The target was a GNAT family N-acetyltransferase.

Target sequence: MALRPLNSAERALLEHLLSAEFDGAAELRAQLDRTEVVGPWAPGSVSVDLRVDEPGRHTGPSRLAPVGAAVLDEDGEYIGELLLWTDDAGRTLSALEYAWVTDDMPTVLPPVEHIWLV

Starting minibinder sequence: MTLAERLIELFLKYAPSYLKRRIEVVVNNGEDYEDLEKMAGRVLVVVEMKISPEDAEKVAREVEELLS

All structures and binding effects described here were predicted by computation, and none was measured in a laboratory.

## Mutant 1: R22L

Against the starting design, the first baseline, R22L was predicted to make a poorer binder. Arg22, on binder helix 2, had formed a salt bridge with target Glu97 while lying against Ala99 and Trp100. Leucine kept the packing but could not pair with the carboxylate. That loss probably explained the result, although several helix 3 contacts shifted too. Arg22 stayed.

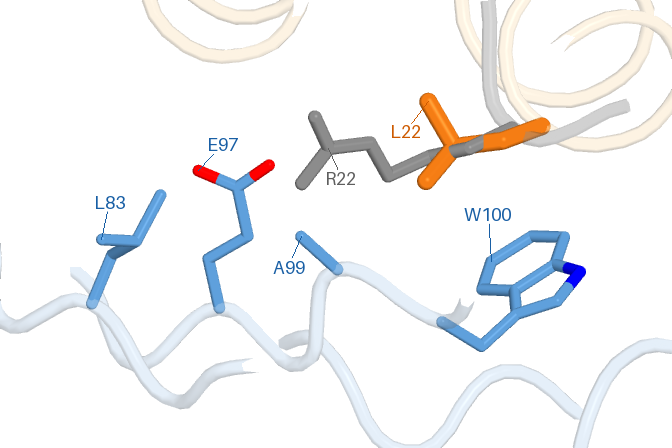
R22L, with the old side chain in gray, the new one in orange, and target Leu83, Glu97, Ala99 and Trp100 in blue. The close-ups each come from a single predicted structure, whose polar contacts are dashed; the description keeps to bonds found in a majority of the models.

## Mutant 2: K50H

Following K50H, the binder was expected to bind more strongly. On helix 3, Lys50's salt bridge with target Glu81 gave way to a faint contact between histidine and target Tyr78. Binder Val46 also gained target Ala99, while binder Met49 left target Leu64. These exchanges did not readily explain the gain. K50H entered the baseline.

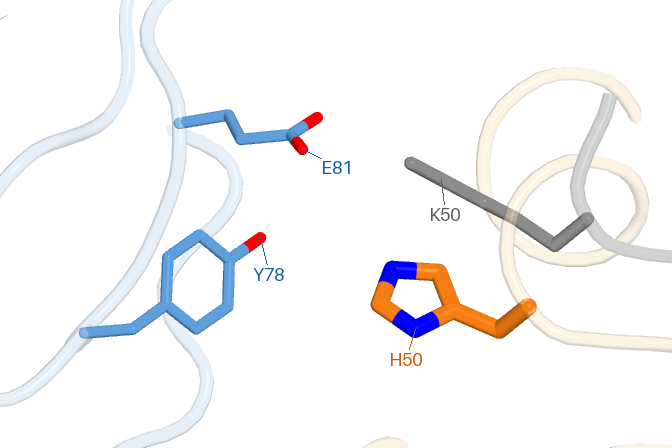
K50H beside target Tyr78 and Glu81.

## Mutant 3: Y18V+V46M

When Y18V+V46M was modeled, it appeared to impair binding severely. Binder Tyr18 had rested on target Val101, and binder Val46 on target Ala99, but the mutant could not be placed reliably on the target. Valine may have been too short to replace the ring, or methionine may have fitted badly. Neither change was kept.

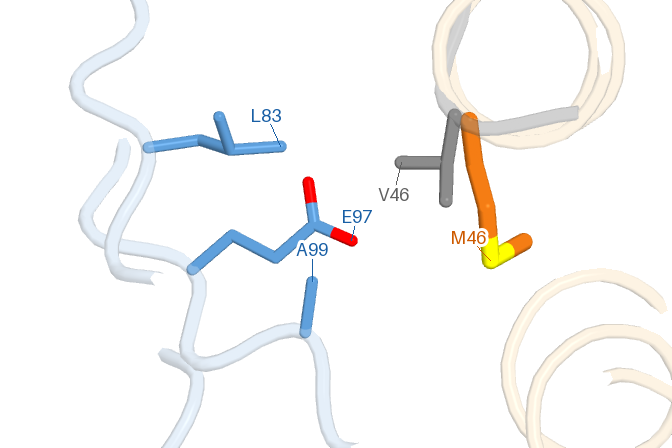
V46M with target Leu83, Glu97 and Ala99.

## Mutant 4: R22Y

Compared with the baseline, R22Y was predicted to give a far better binder. Tyrosine replaced arginine's salt bridge to target Glu97 with a hydrogen bond, and packed against that residue as well as Ala99 and Trp100. Set beside the leucine result, this suggested that the site rewarded a side chain offering both a broad packing surface and a polar partner for Glu97. R22Y joined K50H in the baseline.

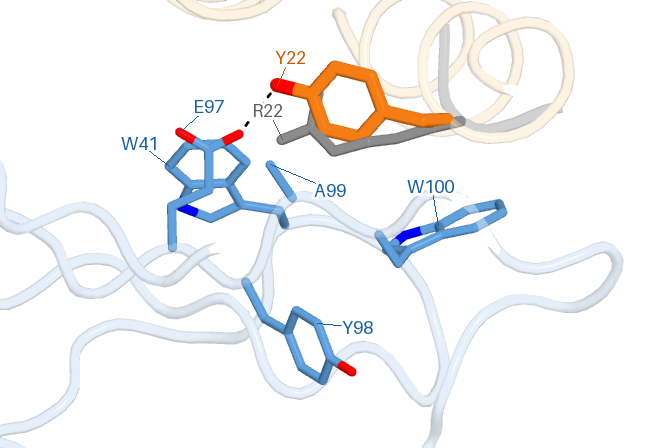
R22Y among target Trp41, Glu97, Tyr98, Ala99 and Trp100.

## Mutant 5: Y22E+R42E

After Y22E+R42E, computed binding was far weaker, and no dependable bound arrangement emerged. Binder Tyr22 had hydrogen-bonded to target Glu97, and Arg42, on binder helix 3, had formed a salt bridge with target Asp49. Each change put a negative charge where the binder faced an acidic residue, so repulsion was a plausible cause, though the two effects could not be separated. The baseline stood.

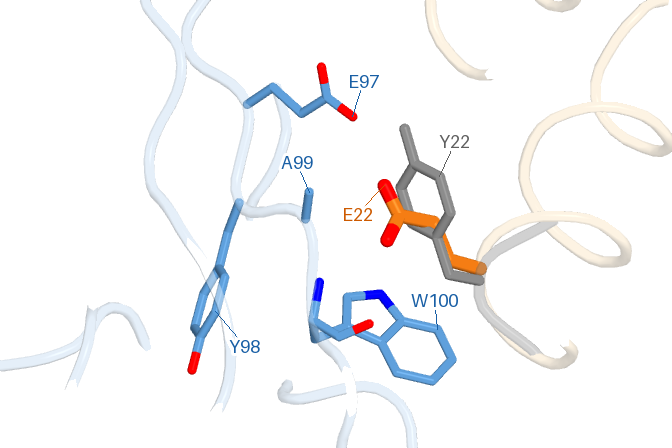
Y22E laid onto the earlier design's pose, near target Glu97, Tyr98, Ala99 and Trp100.

## Mutant 6: R42Y

In the model, R42Y appeared to weaken binding. Tyrosine still lay against target Trp41 and Trp85, as arginine had, but the salt bridge to target Asp49 was gone, and binder Met39 lost its contact with Trp41. A neutral ring apparently supplied only the packing part of arginine's role. Arg42 was retained.

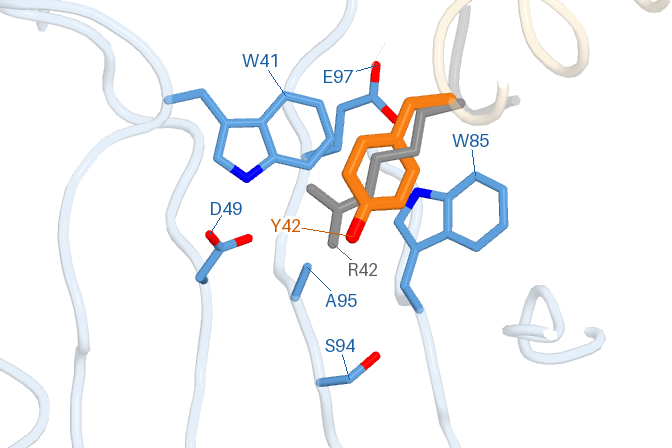
R42Y with target Trp41, Asp49 and Trp85.

## Mutant 7: V46F

Against the baseline, V46F was predicted to leave the binder about as good as before. Valine on helix 3 had reached only target Ala99, whereas phenylalanine also spread over Glu81, Trp100 and Val101. Meanwhile, binder Tyr22 stopped packing against target Glu97, which may have offset the larger footprint. The baseline kept valine.

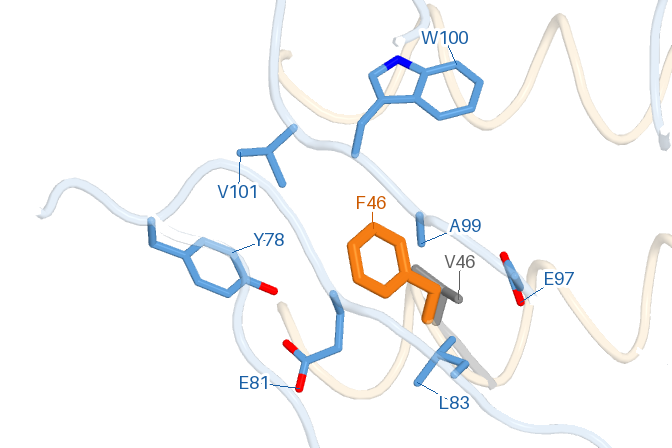
V46F among target Glu81, Glu97, Ala99, Trp100 and Val101.

## Mutant 8: R42V

With R42V, the binder was expected to bind far more weakly, and its position on the target became uncertain. Valine had no charge to offer target Asp49 and was probably too short to cover target Trp41 and Trp85 as arginine had. Losing both roles would explain a heavier penalty than tyrosine's. The change was dropped.

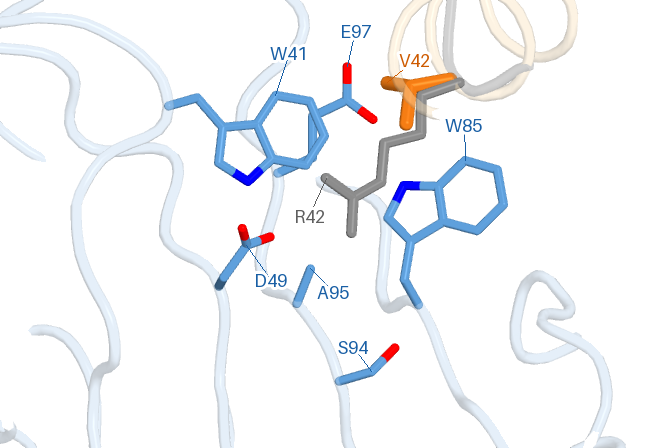
R42V superimposed on the earlier design's pose, with target Trp41, Asp49 and Trp85.

## Mutant 9: V25W

The next mutant modeled was V25W, which appeared to impair binding greatly. Val25, on binder helix 2, had sat against target Trp100. Tryptophan kept that contact and reached target Ala42 and Met105, while binder Arg21 gained a hydrogen bond to the backbone of target Asp103. Binder Tyr22 lost its packing against target Glu97, but that had happened with V46F at no net cost. The contacts therefore left the drop unexplained, though crowding by the large ring was possible. Val25 stayed.

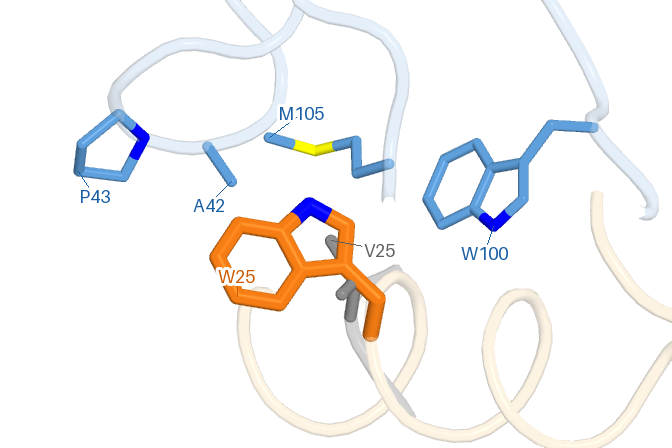
V25W beside target Ala42, Pro43, Trp100 and Met105.

## Mutant 10: V45L+M49W

Relative to the baseline, V45L+M49W was predicted to make a much poorer binder. Both changes enlarged side chains on helix 3. Leu45 kept valine's contact with target Trp85 and added Leu64, but Trp49 gave up methionine's packing against target Leu83 and only grazed Glu81. The rigid indole may have been unable to settle where flexible methionine had, although neither change was tested alone. Both were discarded.

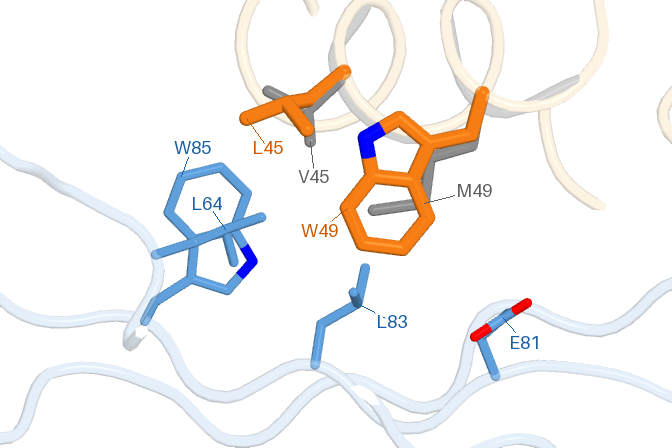
V45L+M49W with target Leu64, Glu81, Leu83 and Trp85.

## Mutant 11: Y18F+L19R

Following Y18F+L19R, predicted binding was weaker. On helix 2, Phe18 met target Val101 as tyrosine had. Leu19 had only brushed target Trp100 and Val101, whereas Arg19 formed a salt bridge with target Glu81, hydrogen-bonded to Tyr78 and the backbone of Ala99 and Trp100, and packed against Ala99 and Val101. Binder His50, however, lost its packing against target Tyr78. The new bonds may not have repaid that loss and the cost of stripping water from arginine, and the missing hydroxyl at position 18 could also have mattered. Neither change was adopted.

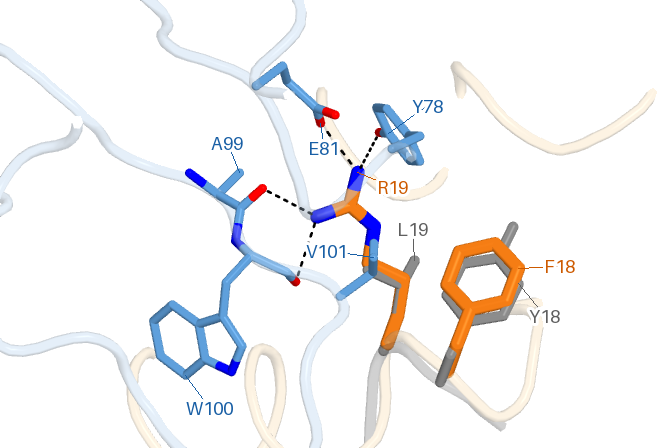
Y18F+L19R near target Tyr78, Glu81, Ala99, Trp100 and Val101.

## Mutant 12: M39T

As modeled, M39T appeared to leave binding essentially unaffected. Methionine on helix 3 had leaned on target Trp41, while the shorter threonine made no lasting contact. The salt bridge from binder Lys38 to target Asp49 also disappeared. Both interactions seemed dispensable, perhaps because binder Arg42 still engaged the same target residues. The baseline kept Met39.

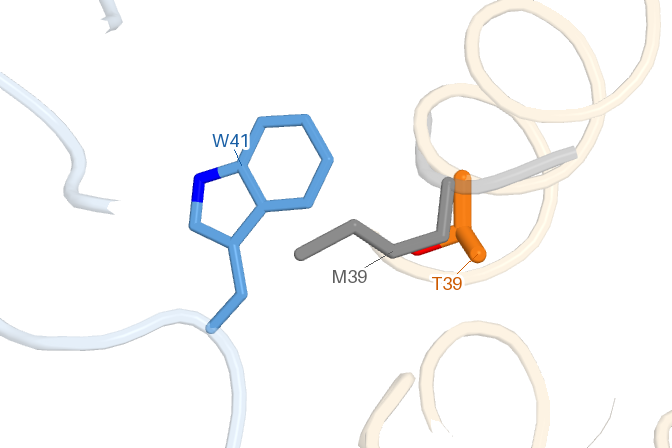
M39T next to target Trp41.

## Mutant 13: R21Y+H50L

Set against the baseline, R21Y+H50L was predicted to yield a far poorer binder. Arg21, on helix 2, had skimmed target Trp100 and Asp103, and tyrosine instead lay along the target loop at Asp103, Asp104 and Met105. At binder position 50, leucine lost histidine's packing against target Tyr78 and found no stable replacement. Either that loss or a bulky ring covering an acidic loop could have been responsible. The pair was set aside.

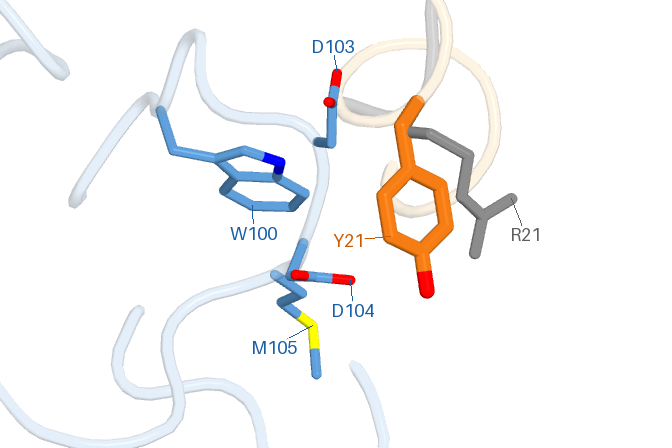
R21Y with target Trp100, Asp103, Asp104 and Met105.

## Mutant 14: R42F

After R42F, the binder was expected to bind much more weakly, and no trustworthy model of the complex was obtained. Phenylalanine might in principle have covered target Trp41 and Trp85, but it could not reproduce arginine's salt bridge to Asp49. It also lacked the hydroxyl of the less damaging tyrosine, suggesting that this site needed polarity as well as size. Arg42 again remained.

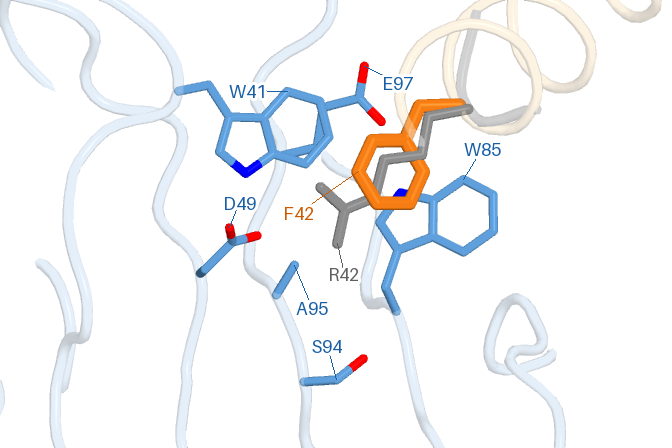
R42F placed on the earlier design's pose, near target Trp41, Asp49 and Trp85.

## Mutant 15: V25Y+V45K

Modeling V25Y+V45K indicated impaired binding. Binder Tyr25 kept valine's contact with target Trp100, added Ala42 and Met105, and hydrogen-bonded to the backbone of Pro43. Binder Lys45 kept target Trp85 and added Leu64. Elsewhere, binder His50 gained a hydrogen bond to target Tyr78, and binder Tyr22 stopped packing against target Glu97. Bulk at position 25 may have hurt, as it seemed to with tryptophan, but so might a charge among the hydrophobic neighbors of position 45. Both valines were retained.

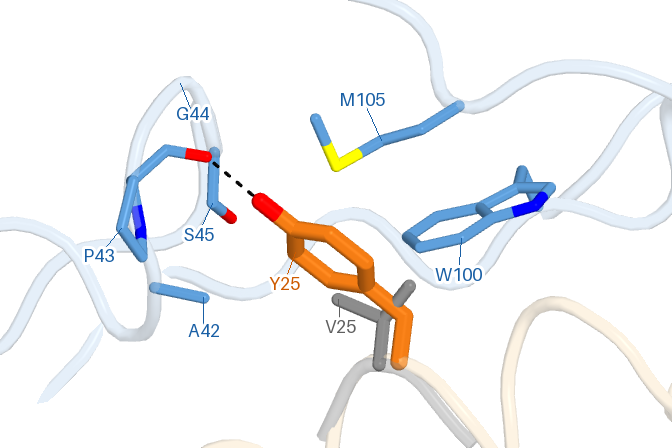
V25Y beside target Ala42, Pro43, Trp100 and Met105.

## Mutant 16: N29A+V46F

Against the baseline, N29A+V46F was predicted to produce a better binder. Asn29, on helix 2, had packed against target Trp41 and Ala42, while alanine made only glancing contact with Trp41. Binder Phe46 extended beyond valine's partner, target Ala99, to Glu81, Leu83, Trp100 and Val101, and binder Tyr22 again lost its packing against target Glu97. Since V46F alone had been neutral on the same baseline, the gain seemed to require N29A, by itself or in combination. A smaller residue there may have let the ring settle onto Leu83. Both changes were carried forward.

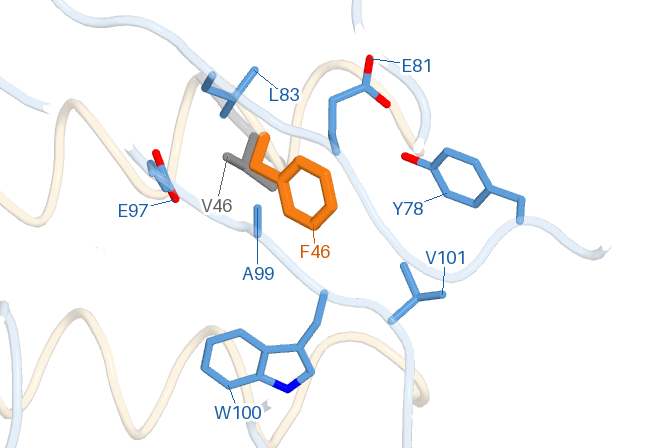
V46F with target Glu81, Leu83, Ala99, Trp100 and Val101.

## Mutant 17: R21S+D35G

Following R21S+D35G, computed binding was stronger. Where arginine had made only marginal contact, binder Ser21 hydrogen-bonded to target Trp100 and the backbone of Asp103, and nestled against Asp103. Binder Val26 also gained contact with Trp100. Position 35, on helix 3, had no persistent target contact before or after. Serine's bonds offered the more visible explanation, but removing a negative charge from a binder facing an acidic surface might also have helped. Both changes entered the baseline.

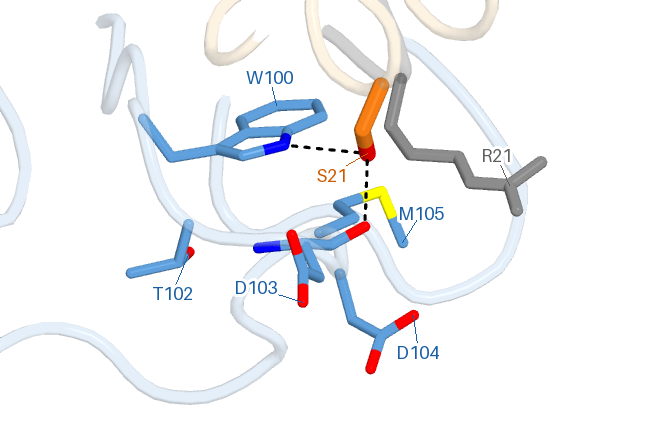
R21S among target Trp100, Thr102, Asp103, Asp104 and Met105.

## Mutant 18: A29G+M39Q

When A29G+M39Q was modeled, binding appeared largely unaffected. Gly29, like alanine, only brushed target Trp41 and Ala42. Gln39 loosened methionine's contact with target Trp41, and binder Phe46 lost contact with target Trp100. As with M39T, the packing at position 39 seemed to contribute little. Neither change was kept.

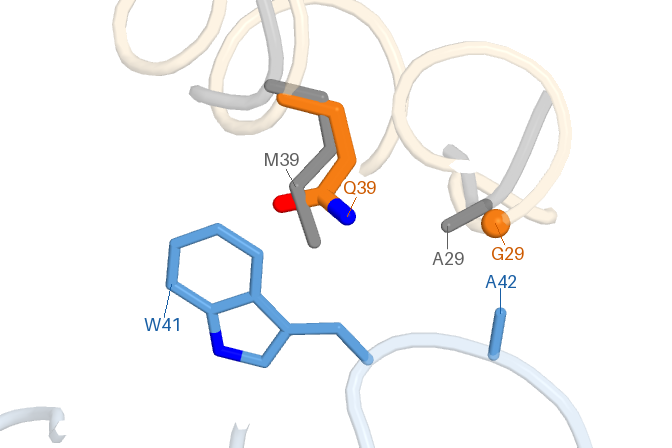
A29G+M39Q beside target Trp41 and Ala42.

## The resulting design and the target's preferences

The best design was mutant 17, which carried R21S+R22Y+N29A+D35G+V46F+K50H relative to the start. It was predicted to bind far better than the starting design, and its interface was modeled with confidence.

Final sequence: MTLAERLIELFLKYAPSYLKSYIEVVVNAGEDYEGLEKMAGRVLVFVEMHISPEDAEKVAREVEELLS

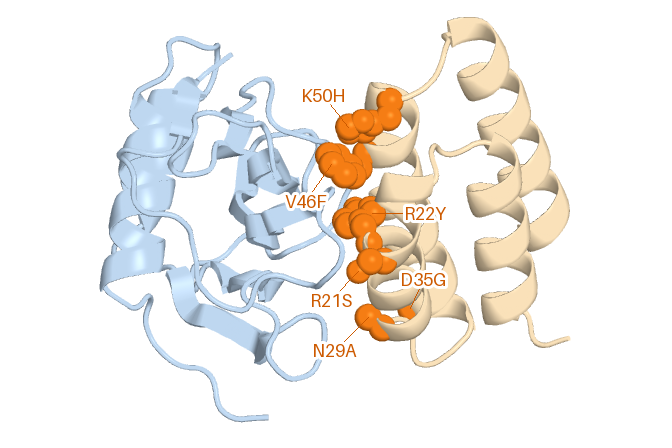
The whole final complex, with the target in pale blue, the binder in pale orange, and side chains that differ from the start as orange spheres.

The predictions favored two binder helices covering the target's Trp41, Trp85 and Trp100 while supplying polar partners for the acidic residues nearby. The clearest preferences were at binder positions 22 and 42. Tyr22 combined packing against target Ala99 and Trp100 with a hydrogen bond to Glu97. Arg42 combined packing against target Trp41 and Trp85 with a salt bridge to Asp49, and every replacement tried fared worse.

Around these, the models favored histidine at binder position 50, beside target Tyr78, and compact valine at 25. Ser21 at the target's Asp103 loop and Phe46 over its strands belonged to the best design, but their gains came only alongside Gly35 and Ala29, respectively. Binder Tyr18, Leu19, Val45 and Met49 supplied hydrophobic packing that seemed worth preserving, although they were changed only in pairs. Position 39 was tolerant.

The predictions argued against acidic or purely hydrophobic residues at binder positions 22 and 42, large rings at 25 and, less certainly, large rings at 21 and 49. They also argued against choosing a side chain simply for touching more of the target, since several mutants gained contacts and still lost predicted affinity.